The target is an ArsR family transcriptional regulator from the Stenosarchaea group.

Target sequence: MAERCIAFDKVDSEVFPYILFLPTDKEKLVSLLNGVFGSEKKITILQQIPACGDTKIYQKDLIETLPYSNKTVIKNLKELCDLNILHEDMEKGEGGAWVKYYLVEEKMTWLVLLFKEPSELDNIQQIILQLASLYYYSIVDMAKRYDLTENDVRAQMGL

Starting binder sequence: MSIFELLRELAENGDAEEFFETFEKMFNYATDLAEENGEDPFGIGLFKIIKRQIKYLYQYRKSR

Here is the predicted structure of the unmutated complex.
């Protein structure tokens, strides 16, 4: 069964290497865009997340390295969790105390890629293609909310 | 040719002007559509961020 995003038609059937998880609900989409892209603090936090491998980020490391108070870091991490971008978990540290950390939701990893330096990335060409595809299909998804089709979008753009 | 194949061709084999002209058309369309329908301008912010990142990666790849 093809688990392709139904909002994104006509992708290479062998490989659409990422599932695009833009919220389909308008209120959730607006909350995502305003919550992240209207906040320098949230963007700065997301920039600390590794693009590859273990994507854990620890609350204490963020407090230590970022120019924000404890309360501000914790507030913005909680808000990122409320947006379903991060989820909170705990593990027992080497000293036996519980250590709080955050993970990026699997469906939201594309958001992390938007803020990375090229030197932090493997396969630049593939990432360019994924971001270009995200760009196009986000426009198609917007157009569909106003009763337009992907063919209407392509016709308007001369594609 | 599918949109995915077209985007791949532009990204791999097009010159920079052709590649970014396509994104300019897409951005203008999205902006006009949002404006026509009274959509919150923050809804366009994703497109600006993605376009900026694509440009940065493309220029980095070309300079290497």
């Amino acid at each position: 069964m093809a688990e392709r995003c139904i909002a994104f038609d006509k992708v290479d059937s062998e490989v659409f290497p990422y599932i695009l998880f833009l919220p389909t609900d308008k209120e959730k989409l607006v909350s995502l865009l305003n919550g992240v892209f209207g906040s320098e603090k949230k963007i700065t936090i997301l920039q600390q997340i590794p693009a590859c491998g273990d994507t854990k980020i620890y609350q204490k490391d963020l407090i230590e390295t970022l120019p924000y108070s404890n309360k501000t870091v914790i507030k913005n991490l909680k808000e990122l969790c409320d947006l379903n971008i991060l989820h909170e978990d705990m593990e027992k540290g080497e000293g036996g105390a519980w250590v709080k950390y955050y993970l990026v939701e699997e469906k939201m990893t594309w958001l992390v890629l938007l803020f990375k330096e090229p030197s932090e990335l493997d396969n630049i060409q593939q990432i360019i293609l994924q971001l270009a595809s995200l760009y196009y299909y986000s426009i198609v998804d917007m157009a569909k909310r106003y009763d337009l089709t992907e063919n209407d979008v392509r016709a308007q753009m001369g594609l | 040719m599918s949109i995915f194949e077209l985007l791949r061709e532009l990204a791999e084999n097009g010159d920079a002007e052709e590649f970014f002209e396509t994104f300019e058309k897409m951005f203008n369309y999205a902006t006009d559509l949002a404006e026509e329908n009274g959509e919150d301008p923050f809804g366009i912010g994703l497109f600006k961020i993605i376009k900026r990142q694509i440009k940065y990666l493309y220029q980095y790849r070309k300079s290497r």

All structures here are computed, and every statement about binding rests on a prediction of the interface rather than on a measurement.

The first mutant changes Tyr29 to His, in the binder's second helix, where the tyrosine packs against the target's Ile139, Val153, Gln156 and Met157. Predicted affinity is lower than for the parent sequence, which at this stage is the starting binder. No reliable bound structure emerges, but the smaller, more polar histidine probably covers this largely nonpolar patch less well.

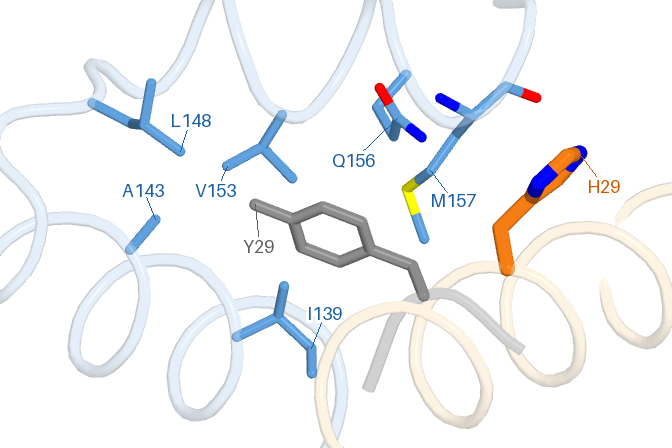
Tyr29 to His near target Ile139, Val153, Gln156 and Met157, with the old side chain in gray, the new one in orange and the target's residues in blue. In every panel, a dashed line is a polar contact in that particular model; some don't hold up in repeat predictions, and the text doesn't count them.

In the third helix, the next mutation is Ile44 to Arg. The isoleucine only grazes the target's Met142. The modelled interface deteriorates, and the mutant cannot be placed with confidence. So slight an original contact does not explain the loss.

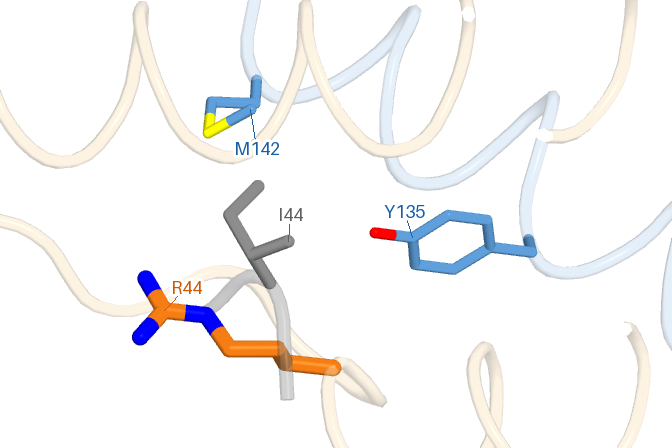
Ile44 to Arg, with target Tyr135 and Met142.

One mutant combines Phe23 to Leu, Leu33 to Glu and Leu46 to Pro. Phe23 rests on the target's Ala132 and Tyr135, Leu33 on its Met142, Ala143, Tyr146 and Leu148, and Leu46 on its Leu22, Leu33, Phe37 and Trp110. Predicted affinity is lower, and the binding mode is uncertain. A charge in a nonpolar site and a proline within the third helix are both plausible causes, although their effects cannot be separated.

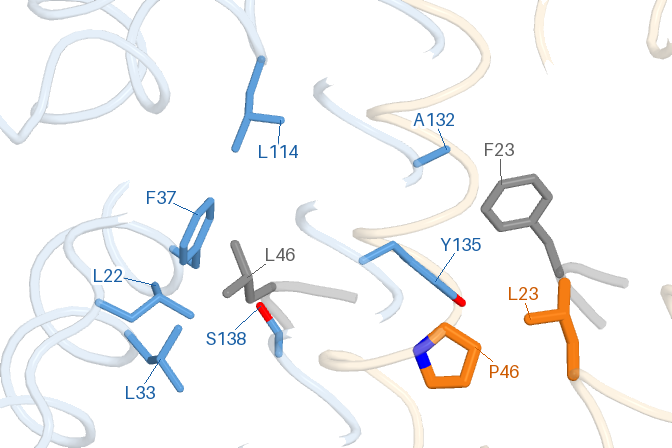
Leu46 to Pro and Phe23 to Leu, superimposed on the parent's pose, with target Leu22, Leu33, Phe37, Ala132 and Tyr135.

Ala30 to Ile, Leu33 to Val and Ile50 to Leu come next. Ala30 touches the target's Ile139, Leu33 occupies the site around its Met142 and Tyr146, and Ile50 meets its Leu114, Leu131, Leu134 and Tyr135. The modelled interface deteriorates, leaving no dependable structure. All the replacements are hydrophobic, so shape may be the problem: position 30 gains bulk, position 33 loses reach and position 50 branches differently.

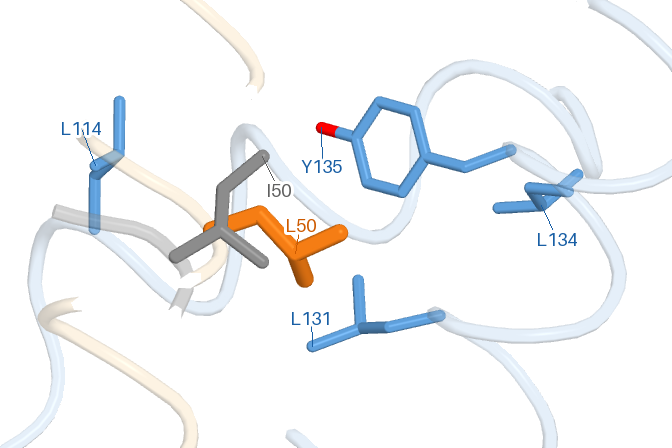
Ile50 to Leu, with target Leu114, Leu131, Leu134 and Tyr135.

Leu46 to Lys is paired with Leu57 to Phe in the third helix. Leu46 sits in the nonpolar patch that includes the target's Trp110, while Leu57 lies against its Pro118, Leu121, Ile124, Ile127 and Ile128. This pair has lower predicted affinity and no well-defined placement. Burying a lysine is usually costly, which makes position 46 the likelier source, though this mutant alone cannot establish that.

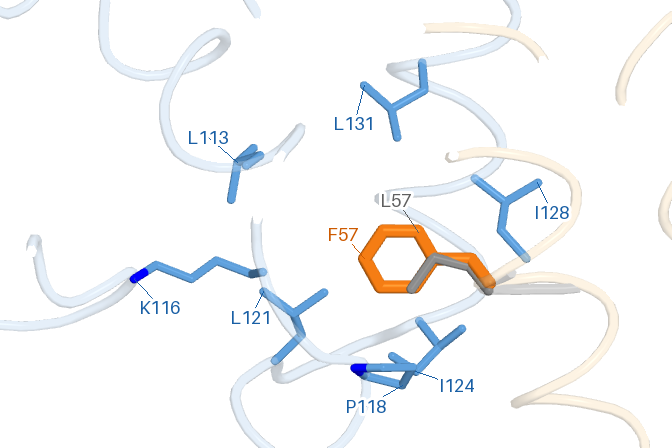
Leu57 to Phe, overlaid on the parent's pose, with target Pro118, Leu121, Ile124, Ile128 and Leu131.

A single mutation, Leu57 to Glu, alters the same contact with the target's Pro118 and its neighboring leucine and isoleucines. Predicted affinity is lower, and the model settles on no clear complex. A carboxylate would have to shed water here without gaining a charged partner, which probably accounts for the result.

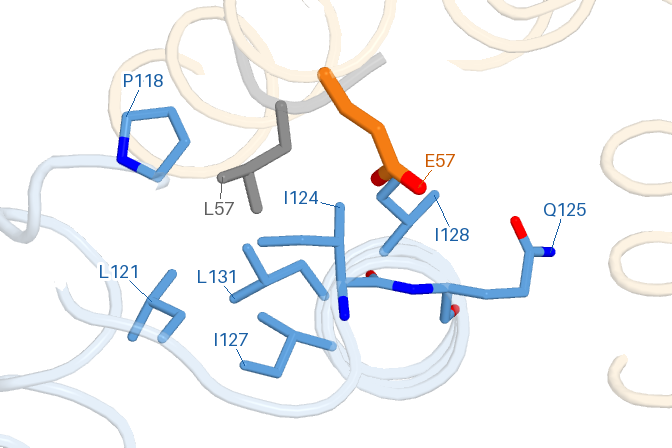
Leu57 to Glu, overlaid on the parent's pose, with target Pro118, Leu121, Ile124, Ile127 and Ile128.

The following mutant joins Ala11 to Ile, in the first helix, with Leu57 to Phe. Ala11 hardly reaches the target's Gln125 and Ile128, and Leu57 lies in the hydrophobic site just described. The modelled interface improves, and this mutant becomes the parent sequence. Ile11 packs against the target's Gln125, Ile128 and Leu129, and Phe57 against its Ile124, Gln125 and Ile128. The larger side chains appear to enclose one target helix more fully, though neither can be credited alone. Phenylalanine is evidently acceptable at 57, strengthening the earlier suspicion of Lys46.

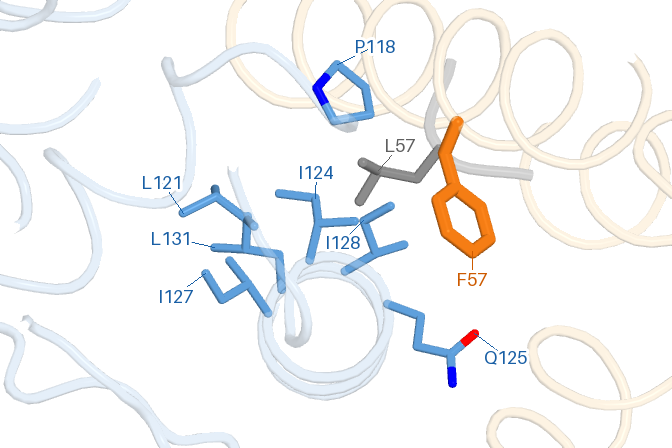
Leu57 to Phe, with target Pro118, Ile124, Gln125 and Ile128.

Leu7 to Ala, Glu12 to Ser and Ala30 to Arg are then made together. Leu7 packs on the target's Ala132 and Ser133, Glu12 brushes its Gln125 and Gln126, and Ala30 faces its Ile139. Predicted affinity is far lower, with no trustworthy bound structure. Shortening Leu7 may leave a gap, and arginine may crowd the space that alanine occupied. Either could be responsible.

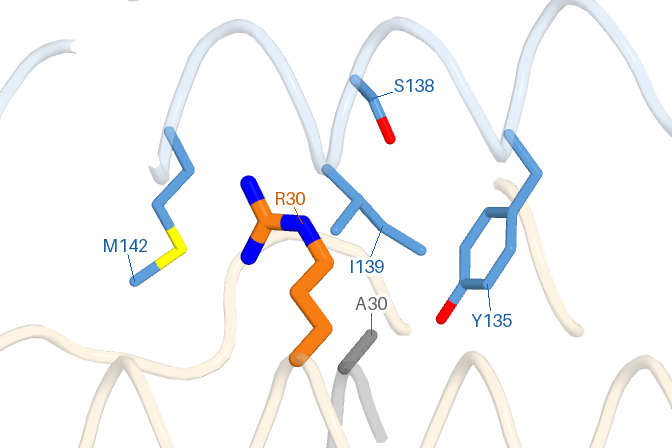
Ala30 to Arg, with target Tyr135, Ser138, Ile139 and Met142.

Met26 to Ala concerns a second-helix residue that contacts the target's Tyr135, Tyr136, Met157 and Leu159. The modelled interface deteriorates sharply, and the binder's position becomes uncertain. A methyl group cannot span the distance that methionine does, so the mutation probably leaves a cavity between the proteins.

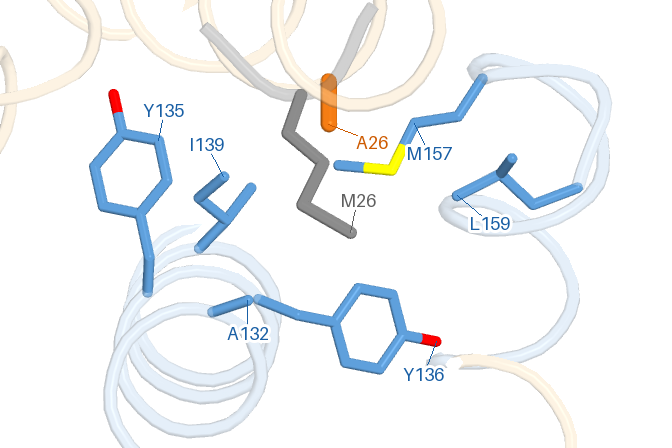
Met26 to Ala, superimposed on the parent's pose, with target Tyr135, Tyr136, Met157 and Leu159.

In the first helix, Leu6 to Tyr replaces a residue that leans on the target's last residue, Leu159. Predicted affinity is lower. Tyr6 keeps that contact, but binder Ile11 loses the target's Ile128, and binder Ile3 trades the target's Tyr137 for Arg154. The ring may shift the helix without finding a new partner, though these changes do not clearly explain the result.

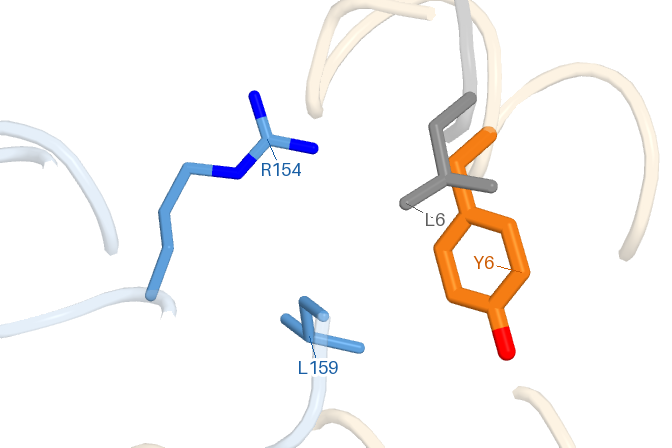
Leu6 to Tyr, with target Arg154 and Leu159.

Met26 to Phe is combined with Tyr60 to Trp. Met26 fills the site lined by the target's Tyr135, Tyr136, Met157 and Leu159, and Tyr60, near the end of the third helix, covers its Pro118 and Ser119. The modelled interface deteriorates greatly, and no convincing complex forms. A rigid ring may not fit where a flexible methionine does, but the tryptophan cannot yet be excluded.

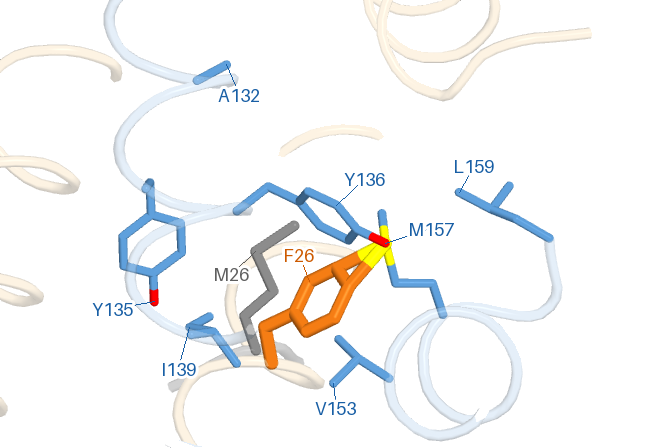
Met26 to Phe, with target Tyr135, Tyr136, Ile139, Met157 and Leu159.

Another mutant carries Leu7 to Tyr, Glu12 to Ser and Glu39 to Gln. Leu7 contacts the target's Ala132 and Ser133, and Glu12 is peripheral. Glu39, in the loop before the third helix, touches the target's Met142, forms a salt bridge with its Arg145 and hydrogen-bonds to its Tyr146. Predicted affinity is much lower, and the placement is unreliable. Glutamine can hydrogen-bond but cannot preserve an ion pair, and tyrosine may be too bulky at 7. The individual contributions are unknown.

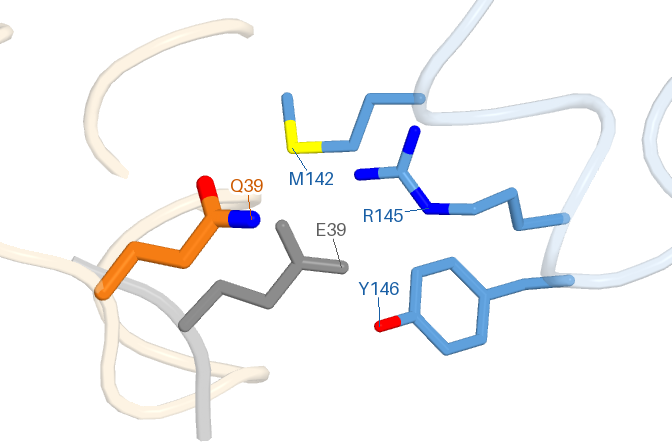
Glu39 to Gln, overlaid on the parent's pose, with target Met142, Arg145 and Tyr146.

The next mutations are Ile3 to Val, Gly43 to Met and Gln53 to Lys. Ile3 packs on the target's Tyr136, Tyr137 and Leu159. In the parent sequence, Gly43 scarcely touches the target's Tyr135, and Gln53 only skims its Leu114, Phe115 and Lys116. Predicted affinity is higher, so all three are carried forward. Val3 contacts the target's Tyr136 and Arg154, and Met43 lightly touches its Phe21 and Leu29. Lys53 packs against target Leu114 and hydrogen-bonds to the backbone of Leu114 and Lys116. An ammonium group suits the free carbonyls at the end of a helix, and replacing glycine may steady the binder's own helix, but no mutation is isolated.

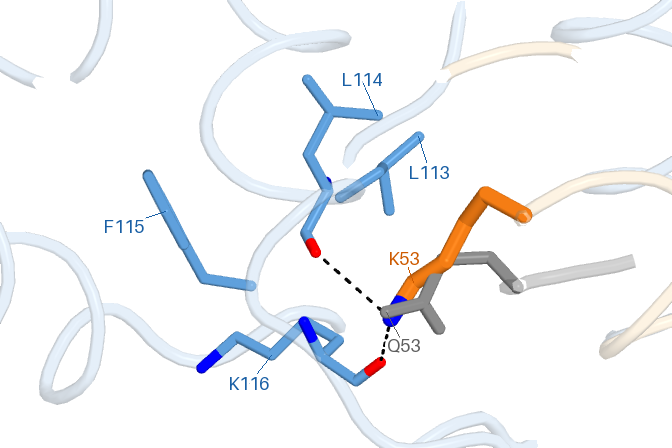
Gln53 to Lys, with target Leu113, Leu114, Phe115 and Lys116.

Leu33 to Glu is now made alone, at the binder position that meets the target's Met142, Ala143, Tyr146 and Leu148. The modelled interface deteriorates severely and yields no credible pose. This mutation is sufficient by itself for a large predicted loss, most likely because it puts a charge into a hydrophobic pocket.

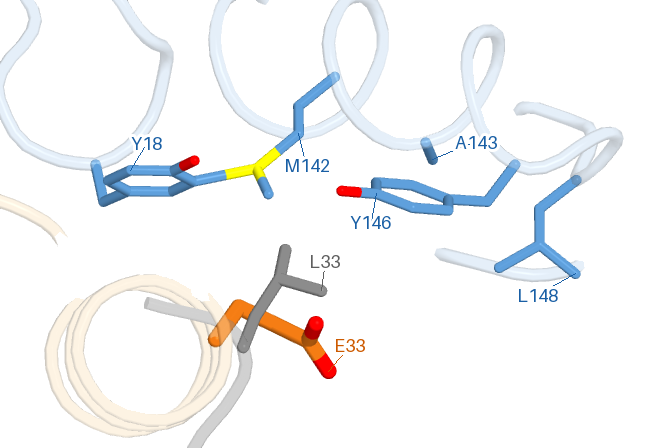
Leu33 to Glu, with target Met142, Ala143, Tyr146 and Leu148.

Phe23 to Trp accompanies Glu39 to Ile. Phe23 now rests on the target's Ala132, while Glu39 keeps its polar bonds to the target's Arg145 and Tyr146. For this mutant, predicted affinity is far lower and the bound arrangement is unresolved. Isoleucine can make neither polar bond, and tryptophan may overfill position 23. Both mutants lacking Glu39 suggest that its charge matters, although each carries other mutations.

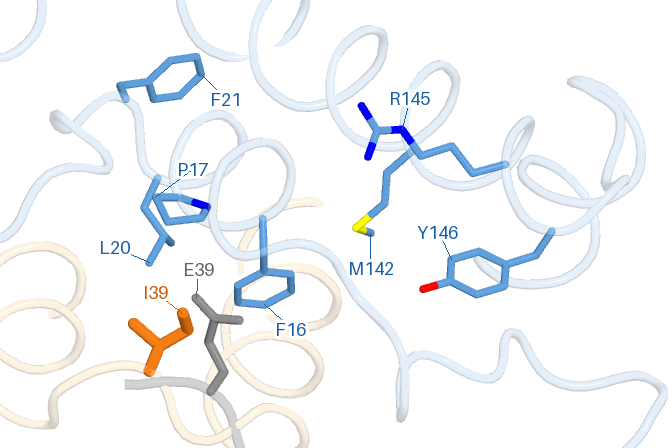
Glu39 to Ile, with target Met142, Arg145 and Tyr146.

Tyr60 to Trp, on its own, changes the ring lying over the target's Pro118 and Ser119. The modelled interface is essentially unchanged, and tyrosine is retained. Trp60 touches the same residues, suggesting that either flat ring serves at this edge. The earlier loss with Met26 to Phe therefore probably arises at position 26.

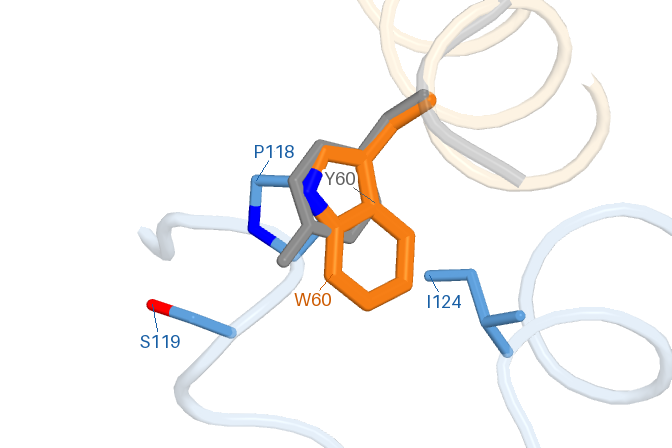
Tyr60 to Trp, with target Pro118, Ser119 and Ile124.

Phe23 to Leu is likewise made singly, replacing the ring that contacts the target's Ala132. The modelled interface improves, and the mutant becomes the parent sequence. Leu23 packs against the target's Tyr135, which also gains hydrogen bonds involving the binder's backbone at positions 23 and 27. The smaller side chain seems to let this tyrosine settle against the second helix. The earlier loss with Leu23 thus points toward its companions, Glu33 and Pro46.

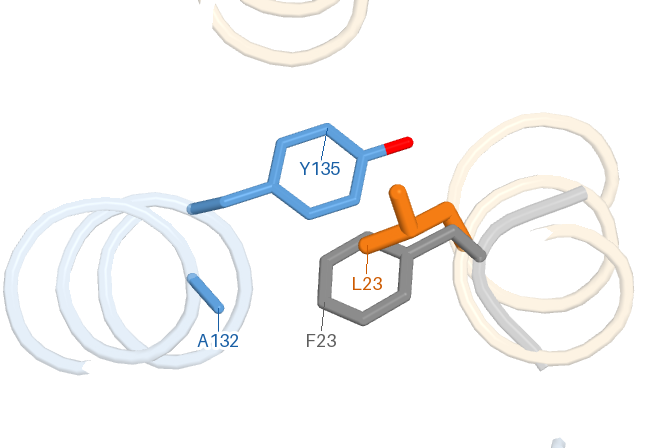
Phe23 to Leu, with target Ala132 and Tyr135.

In the third helix, Phe47 to Val replaces a residue packed against the target's Ser138, Ile139 and Met142. Predicted affinity stays about the same, so the parent sequence stands. Val47 contacts the target's Tyr135 and Ile139, while binder Ile44 takes up the contact with Met142. This repacking may compensate for the missing ring.

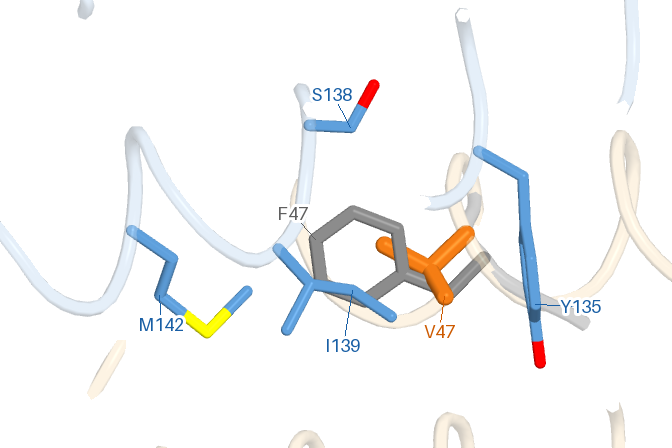
Phe47 to Val, with target Tyr135, Ser138, Ile139 and Met142.

Tyr56 to Glu alters a residue that hydrogen-bonds to the target's Glu117 and packs on both that residue and Pro118. The modelled interface holds roughly steady, and the mutation is not kept. Glu56 still touches target Pro118, but loses the hydrogen bond and brings a like charge close to Glu117. Water may screen the repulsion at this edge of the interface.

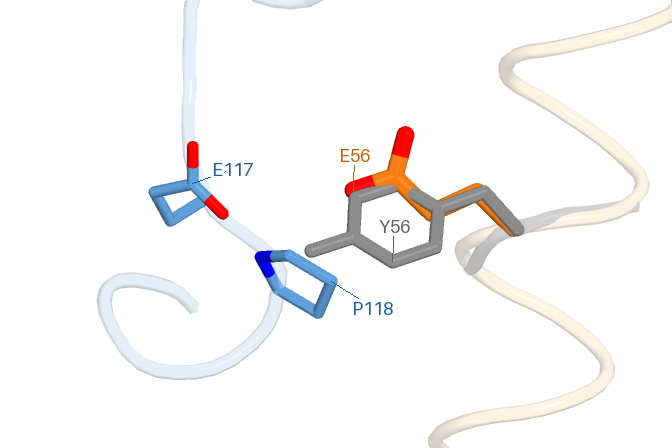
Tyr56 to Glu, with target Glu117 and Pro118.

The best design carries Ile3 to Val, Ala11 to Ile, Phe23 to Leu, Gly43 to Met, Gln53 to Lys and Leu57 to Phe. Its interface is modelled with confidence, and its predicted affinity is far higher than that of the starting binder.

Final binder sequence: MSVFELLRELIENGDAEEFFETLEKMFNYATDLAEENGEDPFMIGLFKIIKRKIKYFYQYRKSR

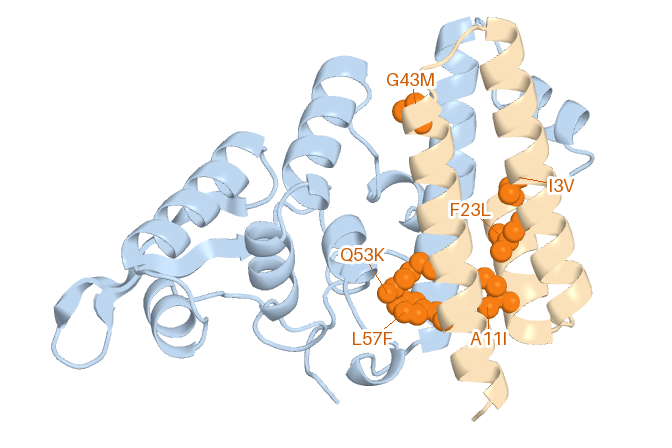
The final complex, with the target in pale blue, the binder in pale orange and the side chains that differ from the start as orange spheres.

Against this target, the predictions favor closely fitted hydrophobic side chains along the helix running from its Ile124 to Tyr146. On the binder, single mutations support leucine at 23 beside target Tyr135, a long, flexible methionine at 26, tyrosine at 29 over target Ile139 and Met157, and leucine at 33 in the pocket by target Leu148. They also favor keeping Leu6, Ile44 and a nonpolar residue at 57.

Combined mutations give less direct support to Ile11 with Phe57 around target Ile128, to Val3 and Met43, and to keeping Leu7, a small Ala30, Leu46 and Ile50. The favored polar residues have specific partners: Glu39 pairs with the target's Arg145 and Tyr146, and Lys53 with its backbone at Leu114 and Lys116. Binder positions 47, 56 and 60 tolerate the replacements tried. The predictions argue against charges at the hydrophobic positions 33, 57 and probably 46, against shortening Met26, and against assuming that a larger ring will pack better.